The target was a response regulator from Planctomycetota, a member of a protein family that relays signals in bacteria. The site combined a hydrophobic patch, spanning helices, strands and an adjoining loop, with a polar and charged rim.

The target sequence was: MSGELEGRKILLVDDDADILTAMRAALADTGAEVSTAGDGDSAVRKIAAEKPDLVVLDMMLPKRSGFLVIEHLRDQDGQKPHVIMITGNQGTRHRVYAESLGVDLYLNKPFRMERLLDGIRNILGEVAQ

The starting design, an 83-residue minibinder, was: HMTKEEREMAATLAEAQERMKNIKDIDDLEELIFALWSAYFKFKDPEFKRKLGAQVEKFLEEKGDKMPEKKKLMLRELLARLQ

Modelled complex:
Amino acid sequence: MSGELEGRKILLVDDDADILTAMRAALADTGAEVSTAGDGDSAVRKIAAEKPDLVVLDMMLPKRSGFLVIEHLRDQDGQKPHVIMITGNQGTRHRVYAESLGVDLYLNKPFRMERLLDGIRNILGEVAQ
Amino acid sequence: HMTKEEREMAATLAEAQERMKNIKDIDDLEELIFALWSAYFKFKDPEFKRKLGAQVEKFLEEKGDKMPEKKKLMLRELLARLQ
Repeated sequence: MSGELEGRKILLVDDDADILTAMRAALADTGAEVSTAGDGDSAVRKIAAEKPDLVVLDMMLPKRSGFLVIEHLRDQDGQKPHVIMITGNQGTRHRVYAESLGVDLYLNKPFRMERLLDGIRNILGEVAQ
Repeated sequence: HMTKEEREMAATLAEAQERMKNIKDIDDLEELIFALWSAYFKFKDPEFKRKLGAQVEKFLEEKGDKMPEKKKLMLRELLARLQ
């Protein structure tokens, strides 16, 4: 984690402040510009305003669910952020559903922060080791 | 003579109805919700959307008062898109 994501913008979306704190900490040394949103309405506004490269999106949000945030992204013209979808559902068919939703990666809660960080590296590209 | 997509839509509607009838717990409900939204994003056919909407509406009427609020929100959002 030596500034490998310098210049990248990441939006973290979850209504659980402890999870946001943990994700923020996991990204602290990557050089990424990290912002957060606590609900789907704020997420949509920040996507428009900040133009993140990647959104980490919890699906269980108040006000506007992650599904409506994904729909919003699919309806946009032009450049769209990559999406990592997070859910509490432990079902085995979510990879198939992720394809239909058009997201880049799907993670079940609970997840290790290394899994999230590895996913972000793979999606945004990392410097060769 | 049904196309592949028509067969997939028919199978999706049948599976959704069966799962709605046999819902077991919160994890099962969440997985069903994901499947329904996935189907909405996958298929553009108006007849499919109307049929799925009728199923979702009935499900909410019969089971909605026992659902966690965030899951009920996801289904209400979907129903609005299917109408």

All structures and outcomes described here were computed, and none was measured experimentally. The binder's second helix laid F34, W37 and F41 across a surface that included target M59, F67, I70, Y97 and L101. Its fourth helix ran beside the target loop around M60 and S65, with salt bridges from binder K70 to target D15 and from binder R81 to target E71. Each variant was made from the best design so far, the current lead, and compared with it.

Where L73R was made, predicted affinity was preserved. In the fourth helix, leucine had only grazed the target loop, whereas arginine hydrogen-bonded to the backbone of target L61. Binder M74 lost contact with target M59 and S65, perhaps offsetting that gain, and the starting design remained the lead.

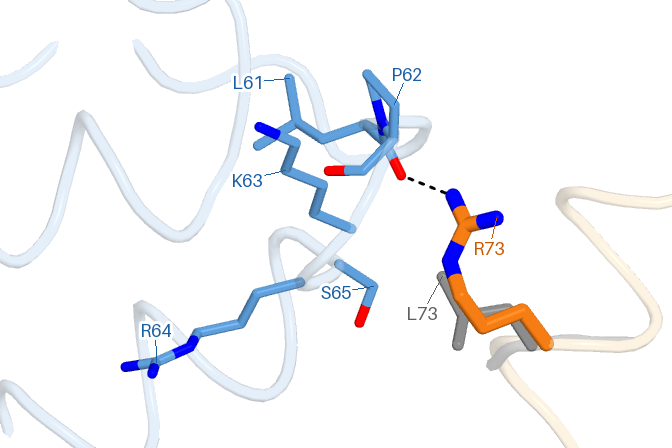
L73R beside target L61 to S65, with the old side chain in gray, the new one in orange and target residues in blue. Throughout, dashed lines are the polar contacts of just the one model drawn; the text counts only contacts that most of the models share.

For S38A+K71Q, predicted binding was steady. Alanine still rested against target Y97, and glutamine against target M60, suggesting that neither the serine hydroxyl nor the lysine charge was essential. Binder E30 lost its hydrogen bond to target T87, and the pair was not kept.

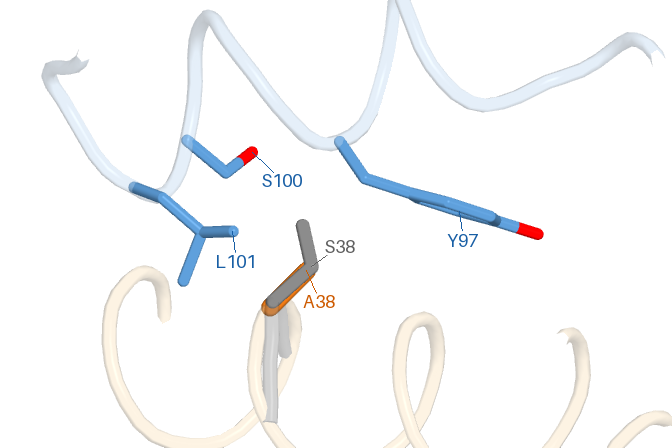
S38A with target Y97, S100 and L101.

According to the model, M74K appeared to compromise binding severely. Methionine had reached from the fourth helix to target M59, M60, S65 and F67, but lysine retained only F67. A charged group was probably costly in such hydrophobic surroundings.

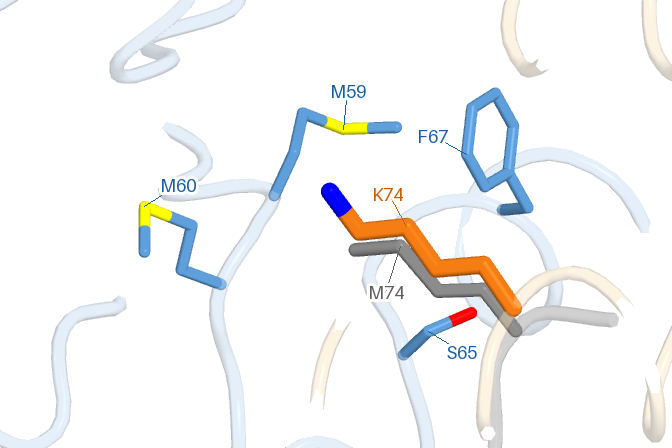
M74K with target M59, M60, S65 and F67.

Variant E30P+A35V behaved as a compromised binder in the prediction. Proline could not reproduce the glutamate's hydrogen bonds to target T87 and the N89 backbone, and may have strained the second helix. Valine kept the contact with target Y97, although binder S38 lost its own. Either replacement could have been responsible.

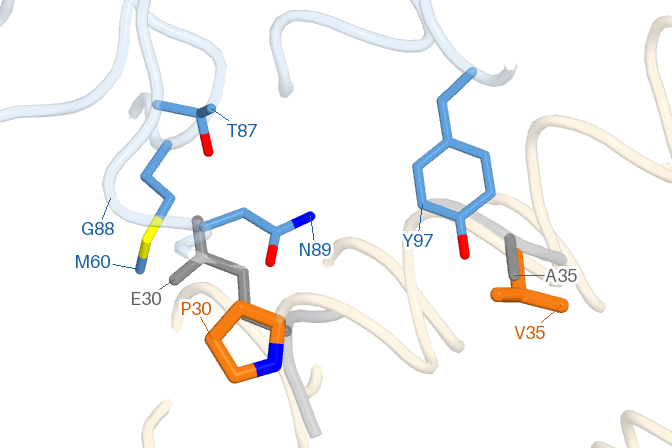
E30P+A35V with target M60, T87, G88, N89 and Y97.

M74L, applied to the lead, yielded a much looser predicted binder. Leucine touched target M60 and F67 but not M59 or S65, and the salt bridge from binder K70 to target D15 disappeared. Hydrophobicity alone seemed insufficient here, with side-chain shape also mattering.

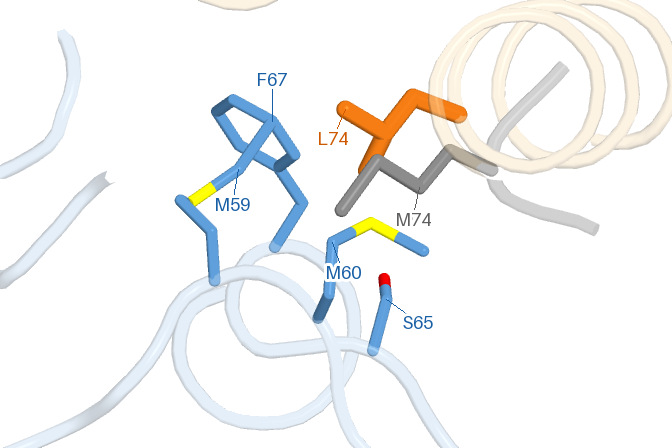
M74L with target M59, M60, S65 and F67.

Judged against the current lead, the F41K+K42H variant's modelled hold was far looser, and it could not be placed reliably on the target. F41 had lain against target I70, E71, R74 and L101, while K42 only brushed S100. Exchanging that ring for a charge near target R74 was the likelier cause, though it was not tested alone.

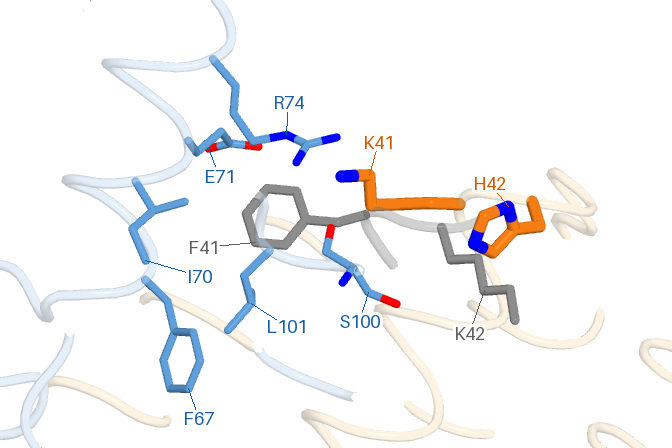
F41K+K42H laid onto the earlier design's pose, with target F67, I70, E71, R74, S100 and L101.

Where K42V+K70R was made, predicted affinity fell steeply, and the binding mode became uncertain. K70 had paired with target D15 and leaned on M60, whereas K42 was peripheral. Arginine retains the charge and valine suits helices poorly, but the contacts did not explain the loss.

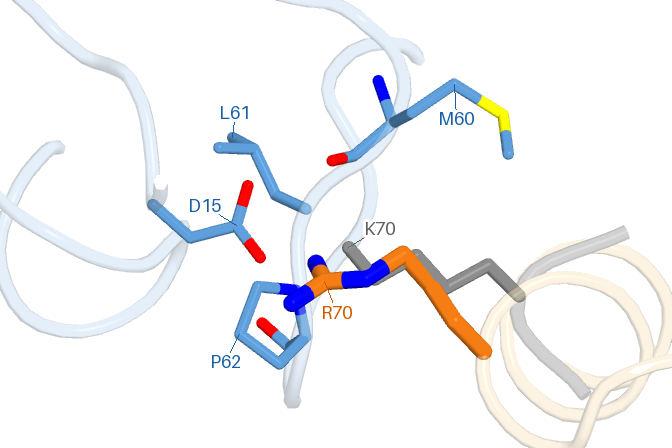
K70R laid onto the earlier design's pose, with target D15, M60, L61 and P62.

For F34Y+M74I, predicted binding was higher. Tyrosine stayed in the hydrophobic patch, reached target M60 and hydrogen-bonded to target T87, a bond that binder E30 relinquished. Isoleucine touched target M60, S65 and F67. Binder E30 and I33 also met M60, and K70 bonded to its backbone, suggesting a closer fit around that residue. The pair was carried forward as the current lead, with their separate contributions unresolved.

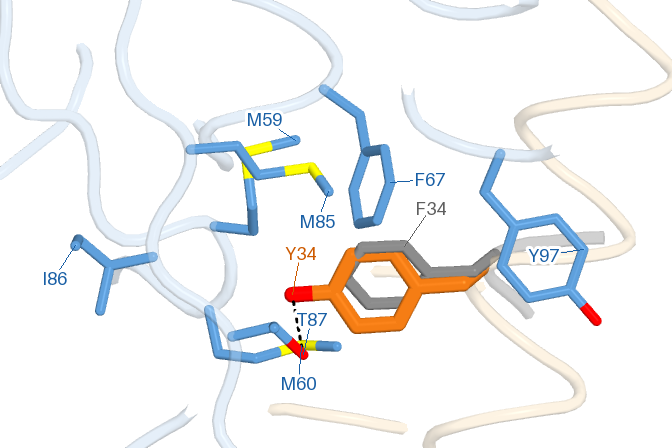
F34Y with target M59, M60, F67, M85, I86, T87 and Y97.

In the calculations, R19V+Y40N appeared to compromise binding greatly, leaving no dependable pose. R19, in the first helix, had hydrogen-bonded to target Y97 despite lying near the like-charged target R93, and Y40 had both packed against and bonded to target E71. Valine cannot make such a side-chain bond and asparagine may have been too short, so both could have contributed.

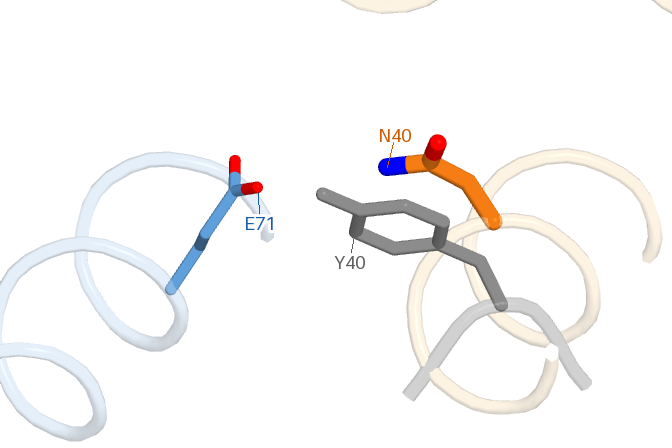
Y40N with target E71.

Variant L73R, now made on the Y34 and I74 background, behaved as an improved binder in the model. Leucine had made no lasting contact, but arginine hydrogen-bonded to the backbone of target L61 and K63 and lay against P62 and K63. Its length and multiple donors suit exposed loop carbonyls, and its earlier neutrality suggested that the benefit depended on neighbouring residues. This became the current lead.

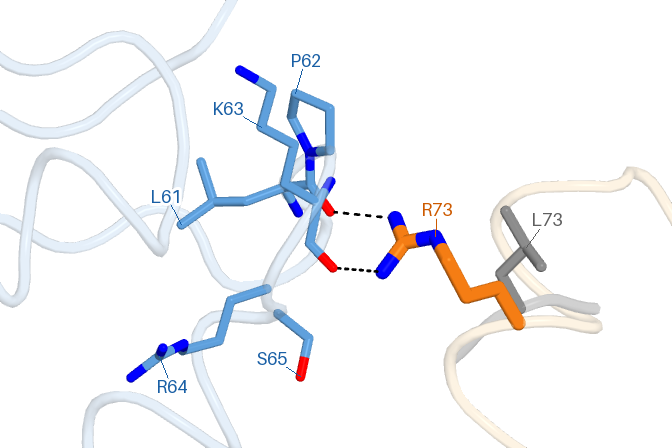
L73R with target L61, P62, K63, R64 and S65.

D27N yielded a binder predicted to be equivalent to the current lead. Asparagine, early in the second helix, kept the backbone hydrogen bond to target N89 and added bonds to N89 and the Q90 backbone. Such bonds at the rim may merely replace bonds to water, and D27 was retained.

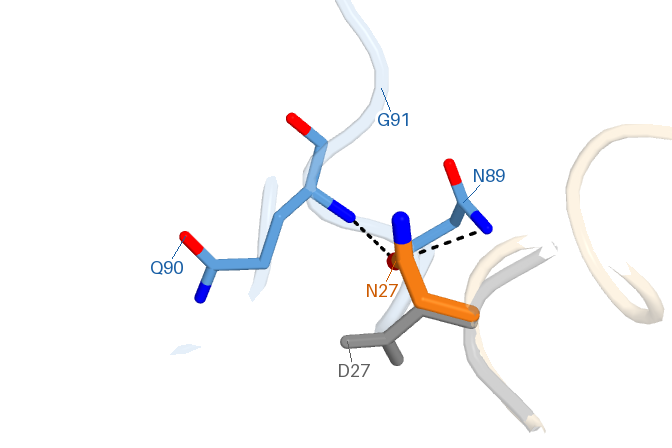
D27N with target N89, Q90 and G91.

Judged against the current lead, the Y34F variant's predicted hold was looser. Phenylalanine preserved most of the packing but could not hydrogen-bond to target T87, and binder D27 lost its bond to target N89. This isolated reversion supported a contribution from the tyrosine hydroxyl.

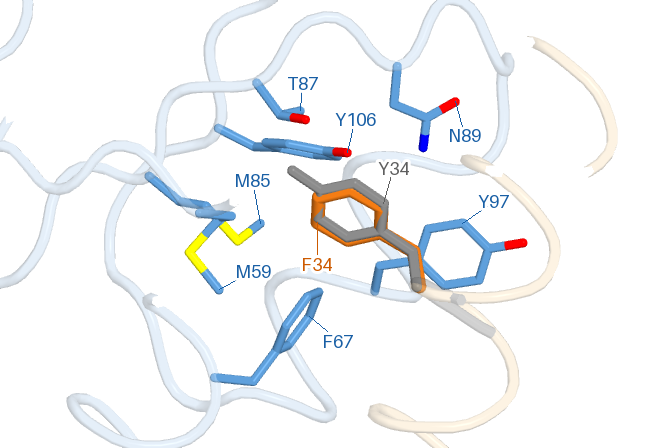
Y34F with target M59, F67, M85, T87, N89, Y97 and Y106.

Where A35E was made, computed affinity slipped. Glutamate touched target Y97 as alanine had, and binder E31 even gained a hydrogen bond to it, so the contacts gave no clear explanation. A charge may have been unwelcome against the ring.

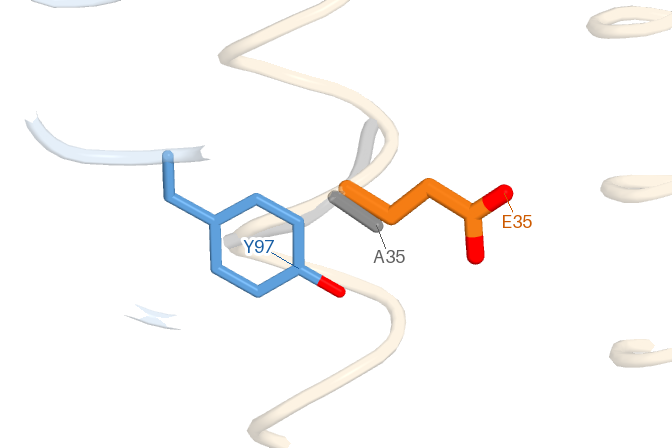
A35E with target Y97.

For Y34H, predicted binding was far lower, and no credible complex emerged. Tyrosine had spanned target M59, M60, F67, M85, H94 and Y97 while bonding to T87. The smaller, more polar histidine presumably filled this patch less well than either tyrosine or phenylalanine.

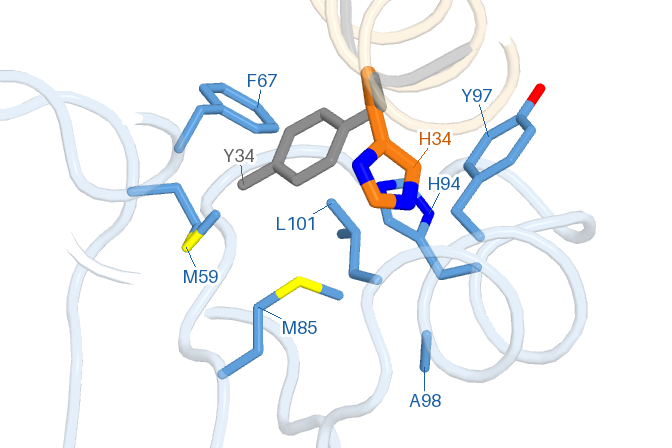
Y34H laid onto the earlier design's pose, with target M59, F67, M85, H94, Y97, A98 and L101.

According to the model, I33R+R81W appeared to weaken binding drastically, and the binder's position was left unresolved. I33 had nestled against target M60 and F67, and R81 had formed a salt bridge with target E71. The pair put a charge at a hydrophobic contact and removed one from an ionic contact, and either might have sufficed.

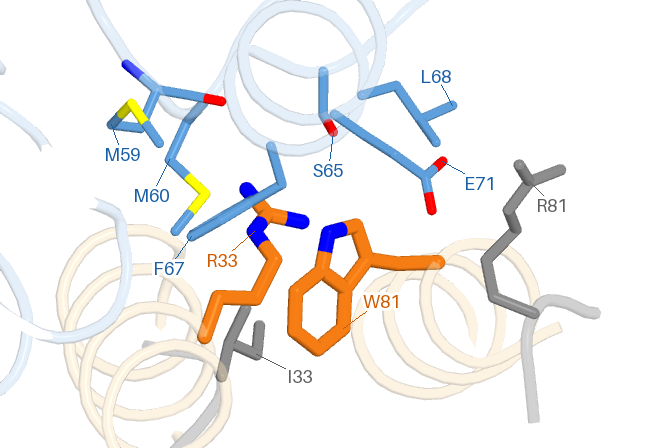
I33R+R81W laid onto the earlier design's pose, with target M59, M60, S65, F67, L68 and E71.

Variant E15I+A35S was predicted to be a compromised binder. In the first helix, isoleucine gave up the glutamate's salt bridge to target R93 and found no stable partner, while serine still touched target Y97. The lost bridge offered a plausible cause, but serine's weaker preference for helices could not be excluded.

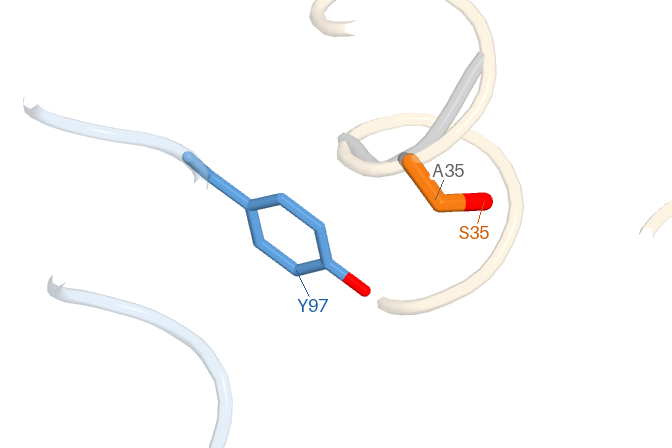
A35S with target Y97.

S38A+K70R yielded a tighter predicted binder and became the current lead. Alanine maintained the contact with target Y97. Arginine preserved the lysine's salt bridge to target D15 and its bond to the M60 backbone, and extended the packing to L61 and P62. That broader contact may have helped, but neither replacement was isolated, and both had appeared in earlier pairs that brought no gain.

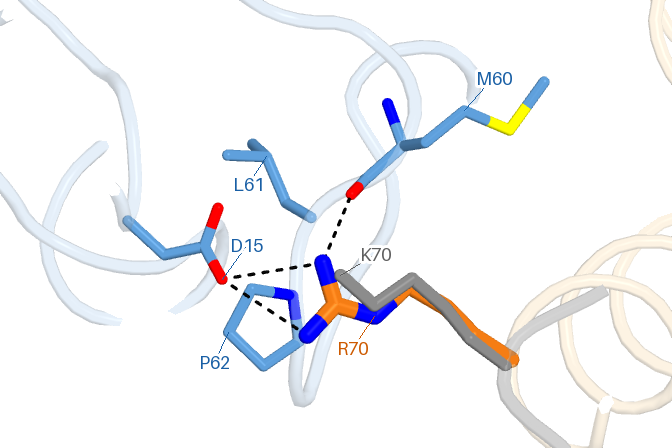
K70R with target D15, M60, L61 and P62.

Judged against the current lead, the I74M variant's modelled hold was far looser. Methionine touched target M60 and F67 but missed S65, and binder I33 lost contact with M60. In this background, the compact, branched isoleucine seemed to organise the packing around M60 better than the flexible methionine.

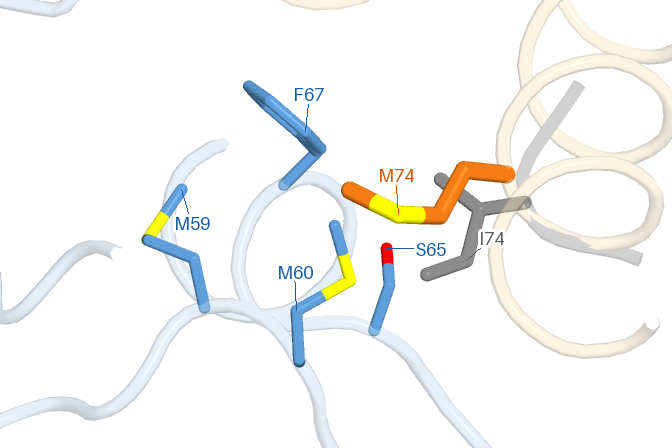
I74M with target M59, M60, S65 and F67.

The best design overall therefore carried F34Y+S38A+K70R+L73R+M74I. It was predicted to bind far better than the starting design, with a confidently modelled interface.

Its sequence was: HMTKEEREMAATLAEAQERMKNIKDIDDLEELIYALWAAYFKFKDPEFKRKLGAQVEKFLEEKGDKMPERKKRILRELLARLQ

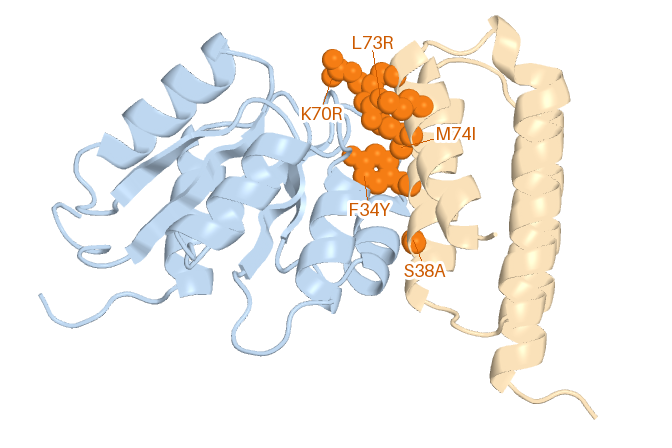
The final complex, with the target in pale blue, the binder in pale orange and side chains that differ from the start as orange spheres.

Taken together, the predictions favored a hydrophobic centre built on binder positions 34 and 74. Position 34 called for a large aromatic ring, preferably tyrosine with its bond to target T87, and position 74 for isoleucine against target M60, S65 and F67. Binder I33, W37 and F41 completed this surface, with alanine at 35 and a small residue at 38 facing target Y97. Around it, the predictions favored arginine at 73 to engage the target loop backbone and a positive residue at 70 opposite target D15. The best design also kept binder Y40 and R81 against target E71, E77 against target S65 and E15 against target R93, although none was tested alone.

The predictions disfavored histidine at 34, glutamate at 35, and lysine or leucine at 74, as well as methionine there once the surrounding residues had changed. Paired replacements also cautioned against charges at 33 and 41 and proline at 30. Additional hydrogen bonds at the rim did not guarantee a predicted gain, and the value of a replacement could depend on the rest of the binder.